# Designing a minibinder for an ORF6C domain

The target is an ORF6C domain-containing protein from Bacillales, and the sequence used may represent just one domain of it. The binder has 70 residues.

Target sequence: MGVEQETLHLGEQRRIQKAIAGKVYELESNPAVHPELFKKLYREIKSRFEVSTYKEVKREDLQEVIRYIEGWAPRKVS

Starting binder: MNAALEEEEEEEITRDDIRFFEMLKRRLRLLKEAARKKGDPEYEELVREQKEFLRRFRRAIERSLARQAQ

Folding the sequences together gives this model.
């Protein structure tokens, strides 16, 4: 029977959310800009990992997703 | 096979998790404001996903606290 984990547990989803929040705050200390950064990063995660929502990332890819987030920076876009 | 059917949501909720929850509530407020001001459906989708996540996170916190109060 299905022994594989097909969905992320809440704790694993929390790890992704923490990585996103930490990165956005690190890039910009002014909260007014955070929604735009969050939107961009969320969208790029979905595109890079070919998922419709971050919750669909496979457990095997969790470390790679976090590394991607931690290394993420938007280009110098004004 | 004992209670292996499921005991999925057995998480340890720390003080750090509670602080993070409060920070996420602030973030959600900013996202709601952006969704209202811009009318961007992408922001509305983000708000919906974050509300659902926070709802589940809050329930995990409440279960943890209720357990400690016994």
């Amino acid at each position: 029977m299905g022994v594989e984990q097909e969905t992320l547990h809440l704790g694993e989803q929390r790890r992704i959310q923490k990585a996103i929040a930490g990165k956005v705050y690190e890039l910009e200390s002014n909260p007014a800009v955070h929604p735009e950064l969050f939107k961009k990063l969320y969208r790029e995660i979905k595109s890079r990992f070919e998922v419709s929502t971050y919750k669909e990332v496979k457990r095997e890819d969790l470390q790679e997703v976090i590394r991607y987030i931690e290394g993420w920076a938007p280009r110098k876009v004004s | 096979m004992n209670a292996a059917l499921e005991e999925e949501e057995e998480e340890e909720i720390t003080r750090d998790d509670i602080r993070f929850f409060e920070m996420l509530k602030r973030r959600l407020r900013l996202l709601k404001e952006a969704a209202r001001k811009k009318g961007d459906p992408e922001y509305e989708e983000l708000v919906r996903e974050q509300k659902e996540f926070l709802r589940r996170f809050r329930r995990a916190i409440e279960r943890s606290l209720a357990r400690q109060a016994q």

The site is mostly helical. One stretch of the target presents L10, Q13, R14, Q17, K18 and A21, and another presents P31, H34, P35, E36, F38, K39, Y42 and R43, with T53 and K55 also in reach. The binder meets this surface mainly through its second and third helices.

All structures and outcomes here come from computer prediction, not from measurement. Each variant carries two mutations in the binder and is compared with the parent, the best design up to that point.

## D40->A and E52->M

Binder D40, in a loop, forms a salt bridge with target K39, and E52, on helix 3, forms one with target K55. The variant ranks level with the parent, which stays. A40 has no steady contact and M52 only grazes K55, suggesting that neither bridge is essential.

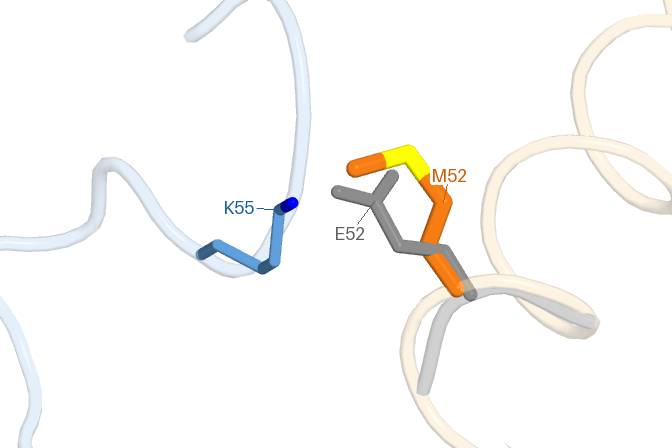
E52->M beside target K55, with the old side chain in gray, the new one in orange and target residues in blue. Dashes in these pictures mark polar contacts in a single prediction; some don't hold up in repeat predictions, and the text doesn't count them.

## A34->M and E49->K

On helix 2, binder A34 rests against target P35, while E49 on helix 3 hydrogen-bonds to target Y42 and T53. This pair ranks lower and is dropped. M34 keeps the proline contact, but K49 loses both hydrogen bonds and only brushes target K55. Placing a positive charge near that lysine may add to the cost.

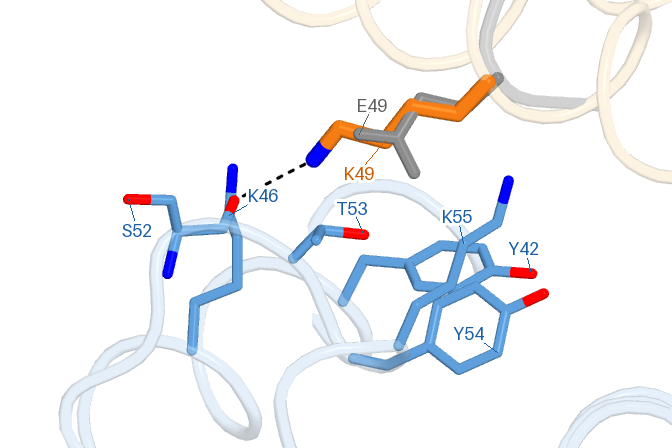
E49->K with target Y42, K46, T53 and K55.

## E9->R and E52->I

Binder E9, on helix 1, has no steady partner, and E52 pairs with target K55. The prediction is essentially unchanged, so the parent remains. R9 finds no partner either, and I52 hardly reaches K55. Binder E49 picks up a salt bridge to that lysine, which may compensate.

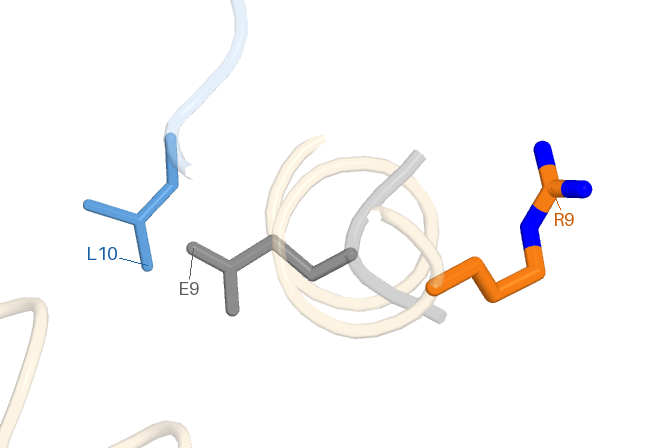
E9->R near target L10.

## L31->V and D40->E

Binder L31, on helix 2, lies against target P35 and F38, and D40 pairs with target K39. The variant comes out even and is not kept. E40 preserves the salt bridge, while the shorter V31 reaches only P35. Losing this contact with F38 appears tolerable here.

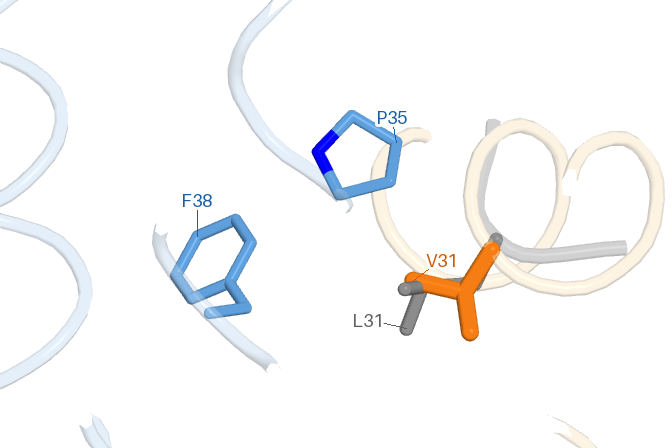
L31->V beside target P35 and F38.

## E42->D and F53->Q

On helix 3, binder E42 leans on target K39 and pairs with R43, while F53 lies across target L10, Q13, R14 and Q17. These mutations are predicted to weaken binding and are discarded. D42 keeps its contacts. Q53 trades broad packing for hydrogen bonds to target Q13 and Y54, and binder Q50 loses its bond to target Q17. The missing ring is the likelier cause, since it covered both a leucine and the carbon-rich stems of polar side chains.

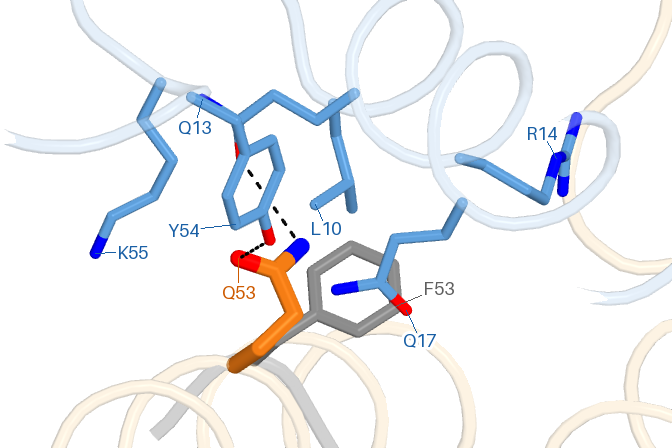
F53->Q among target L10, Q13, R14, Q17 and Y54.

## I13->Y and R27->Q

Binder I13, in a loop, grazes target R14, and R27 on helix 2 skims target A21, V24, Y25 and H34. The ranking holds steady, and so does the parent. Y13 packs against R14 and hydrogen-bonds to it, while Q27 stays in faint contact with A21 and H34. The new tyrosine contacts bring no evident net benefit.

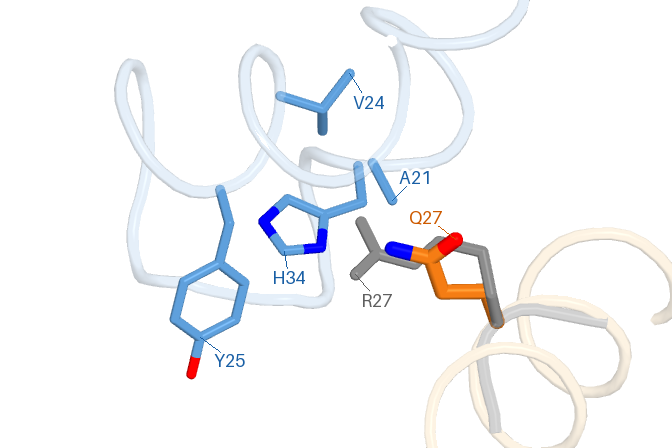
R27->Q near target A21, V24, Y25 and H34.

## L31->V and E49->K

Here binder L31, which covers target P35 and F38, changes together with E49, the partner of target Y42 and T53. The variant falls far behind in the prediction and is rejected. The binder shifts on the target, leaving V31 with only glancing contacts and K49 with no steady ones. Because V31 was tolerated earlier and both K49 variants rank lower, the lysine is the main suspect, perhaps aggravated by the smaller side chain at 31.

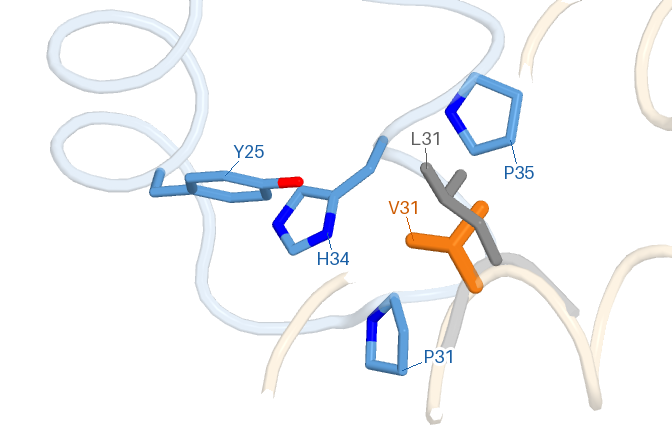
L31->V near target Y25, P31, H34 and P35, with the old binder laid onto the new pose.

## K38->T and L46->F

Binder K38, on helix 2, forms a salt bridge with target E36, and L46 on helix 3 sits against target F38, K39 and Y42. Predicted binding is about the same, and the parent is retained. T38 gives up the bridge, while F46 touches the same three residues as leucine. This patch seems to have room for either hydrophobic side chain.

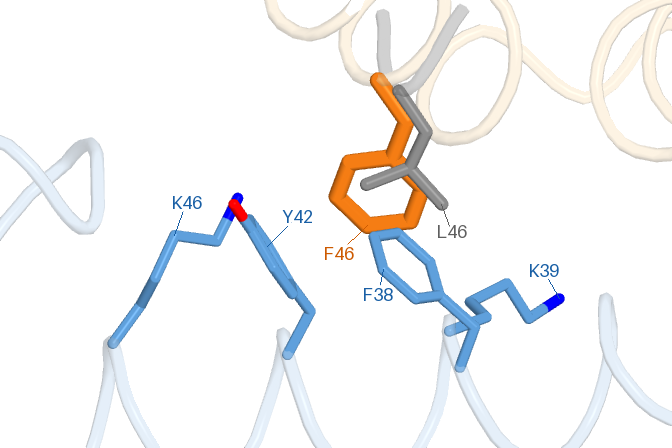
L46->F against target F38, K39, Y42 and K46.

## L46->F and F57->V

The change at binder L46, over target F38, K39 and Y42, now comes with one at F57, which lies on target R14 from helix 3. The variant ranks lower and is set aside. F46 keeps its neighbors, and V57 still touches R14. Since F46 appeared harmless before, valine is the probable cause: it offers arginine less surface than a flat ring does.

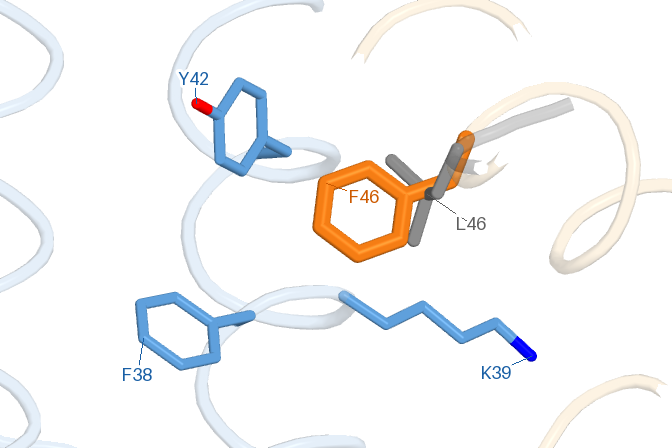
L46->F beside target F38, K39 and Y42.

## L46->T and F53->W

Binder L46 contacts target F38, K39 and Y42, and F53 spans target L10, Q13, R14 and Q17. This combination comes out behind in the prediction, so the parent stands. The pose moves, with T46 retaining only F38 and W53 only R14 and Q17. Threonine may be too small and polar, or tryptophan too bulky, but their effects cannot be separated.

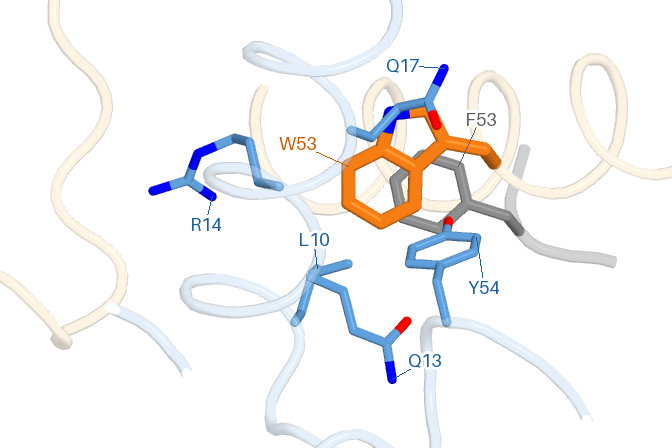
F53->W among target L10, Q13, R14, Q17 and Y54.

## R27->L and E45->T

Binder R27 lightly touches target A21, V24, Y25 and H34, while E45 on helix 3 grazes target K46. The mutations are predicted to strengthen binding, and the variant becomes the parent. L27 packs against target H34 and F38, whereas T45 has no steady contact. A compact hydrophobic side chain plausibly suits those rings better than a flexible, charged one, although T45 may also contribute.

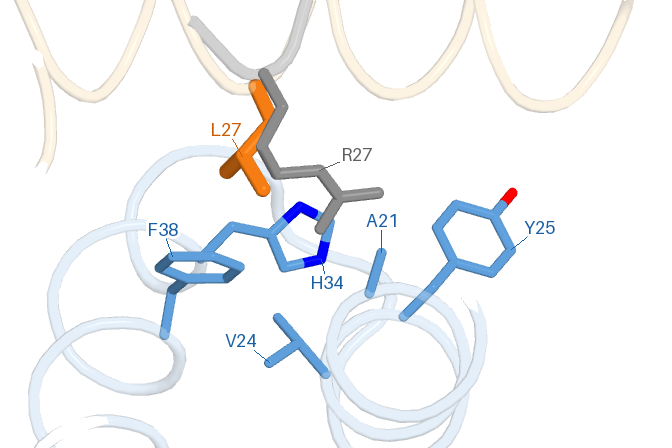
R27->L with target A21, V24, Y25, H34 and F38.

## D16->M and Y43->F

In this parent, binder D16 on helix 2 pairs with target K18. Y43 on helix 3 rests on target P35 and K39 and hydrogen-bonds to the backbone of E36. The variant ranks about equally and is not adopted. M16 makes no steady contact, and F43 packs against all three of tyrosine's partners. The hydroxyl looks dispensable, though opposing effects could cancel.

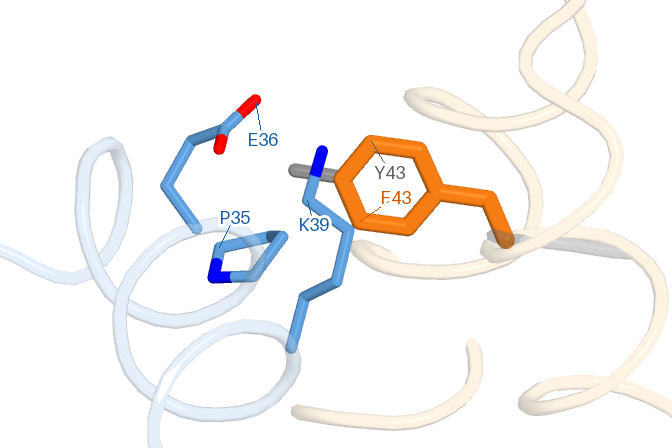
Y43->F against target P35, E36 and K39.

## L24->Y and E42->D

Binder L24, on helix 2, just reaches target Q17 and A21, and E42 contacts target K39 and R43. The variant ranks far lower and is discarded. The prediction finds no reliable arrangement for the complex, so new contacts cannot be read. Tyrosine may crowd the interface, but D42 has now appeared in two lower-ranking variants and cannot be cleared.

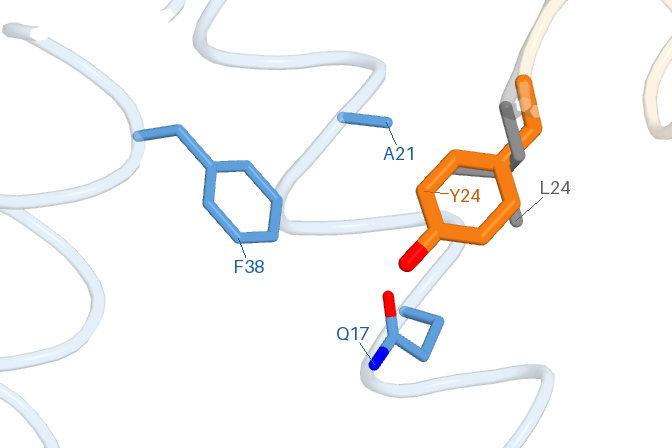
L24->Y near target Q17, A21 and F38, with the variant laid onto the parent's pose.

## L31->A and F57->Q

Binder L31 sits on target P35 and F38, and F57 on target R14. Predicted binding weakens sharply, and neither mutation is kept. A31 touches only P35, while Q57 packs against R14 and hydrogen-bonds to it. Removing hydrophobic bulk from two separate patches probably costs more than that bond returns.

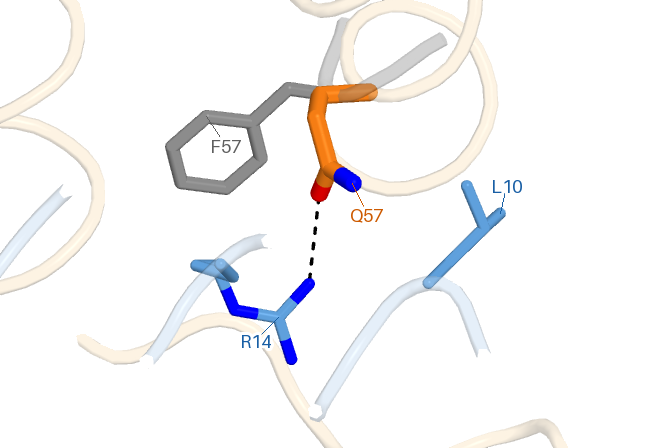
F57->Q beside target L10 and R14.

## E11->L and Y43->F

Binder E11, in a loop, only brushes target R14 in this parent, and Y43 contacts target P35, E36 and K39. The variant comes out ahead in the prediction and becomes the parent. L11 packs against target L10 and R14, the backbone of binder E12 gains a hydrogen bond to R14, and F43 stays on the same patch. As F43 brought no gain alongside M16, the better-seated loop is the likelier explanation, though L11 is never tested alone.

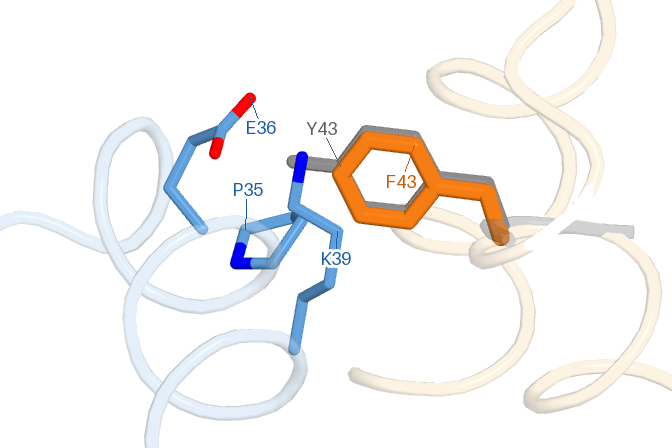
Y43->F with target P35, E36 and K39.

## E8->D and S64->A

Neither binder E8 on helix 1 nor S64 on helix 3 has a steady target contact. The ranking barely moves, and the parent is kept. A64 remains unengaged, while D8 touches target L10 and hydrogen-bonds to its backbone. That extra contact at the edge seems to count for little.

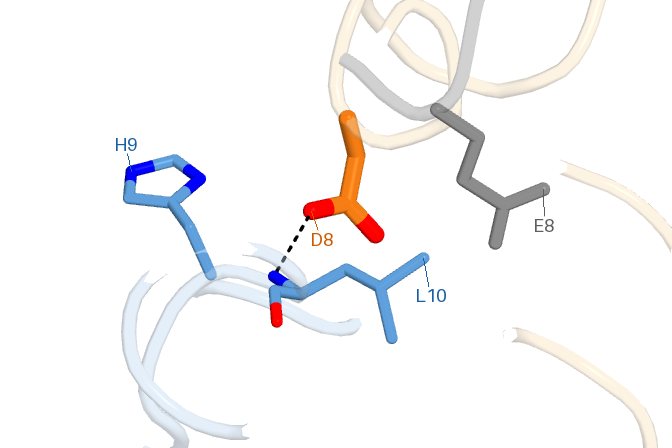
E8->D near target H9 and L10.

## I13->T and L27->Y

Binder I13 grazes target R14, and L27 packs against target H34 and F38. This variant ranks far below the parent and is dropped. T13 makes no steady contact, Y27 exchanges H34 for target A21, and binder E12 loses its backbone bond to R14. Tyrosine may fit poorly where leucine sat, or threonine may unsettle the loop.

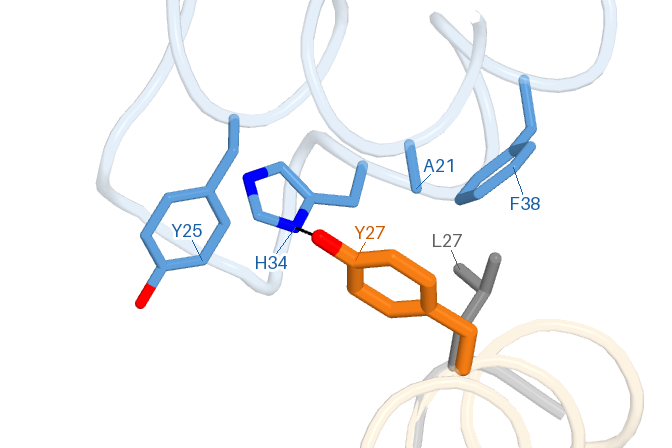
L27->Y among target A21, Y25, H34 and F38.

## K32->E and L65->I

Binder K32 on helix 2 and L65 on helix 3 both lack steady target contacts. The prediction shows no real difference, leaving the parent in place. E32 and I65 are equally unengaged, which probably explains why even a charge reversal matters so little.

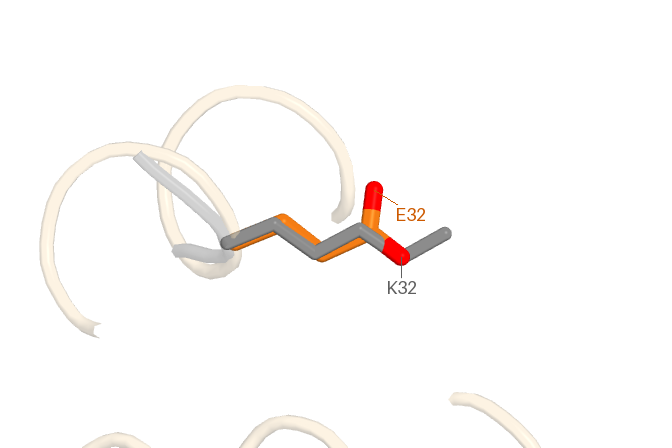
K32->E, with no target residue close enough to draw.

## The final design and what the target favors

The best design carries E11->L, R27->L, Y43->F and E45->T. It ranks far higher than the starting binder, and its interface is predicted with confidence.

Final binder: MNAALEEEEELEITRDDIRFFEMLKRLLRLLKEAARKKGDPEFETLVREQKEFLRRFRRAIERSLARQAQ

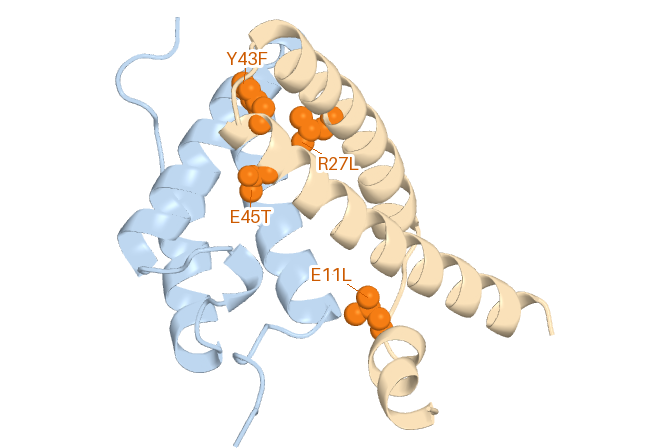
The final complex, with the target in pale blue, the binder in pale orange and the mutated side chains as orange spheres.

The predictions favor hydrophobic cover on two patches. Around target L10, R14 and Q17, that means phenylalanine at binder 53 and 57 and leucine at 11, with binder F20 extending across target Q17, K18 and A21. Around target H34, P35, F38 and Y42, it means leucine at binder 27, hydrophobic side chains at 30 and 31, an aromatic ring at 43, and leucine or phenylalanine at 46.

Among polar positions, the predictions support keeping glutamate at binder 49, near target T53 and K55, and less certainly at 42, beside target R43. Binder D17 pairs with target R14 and K18 but is untested. The salt bridges from binder 16, 38, 40 and 52 appear expendable.

The changes to avoid are lysine at 49 and replacement of the rings at 53 or 57, even by side chains that add hydrogen bonds. Tyrosine at 24 or 27, alanine at 31 and threonine at 46 are also suspect, though each appears only once and alongside another mutation. On this target, close packing by side chains of the right size seems to matter more than additional polar contacts.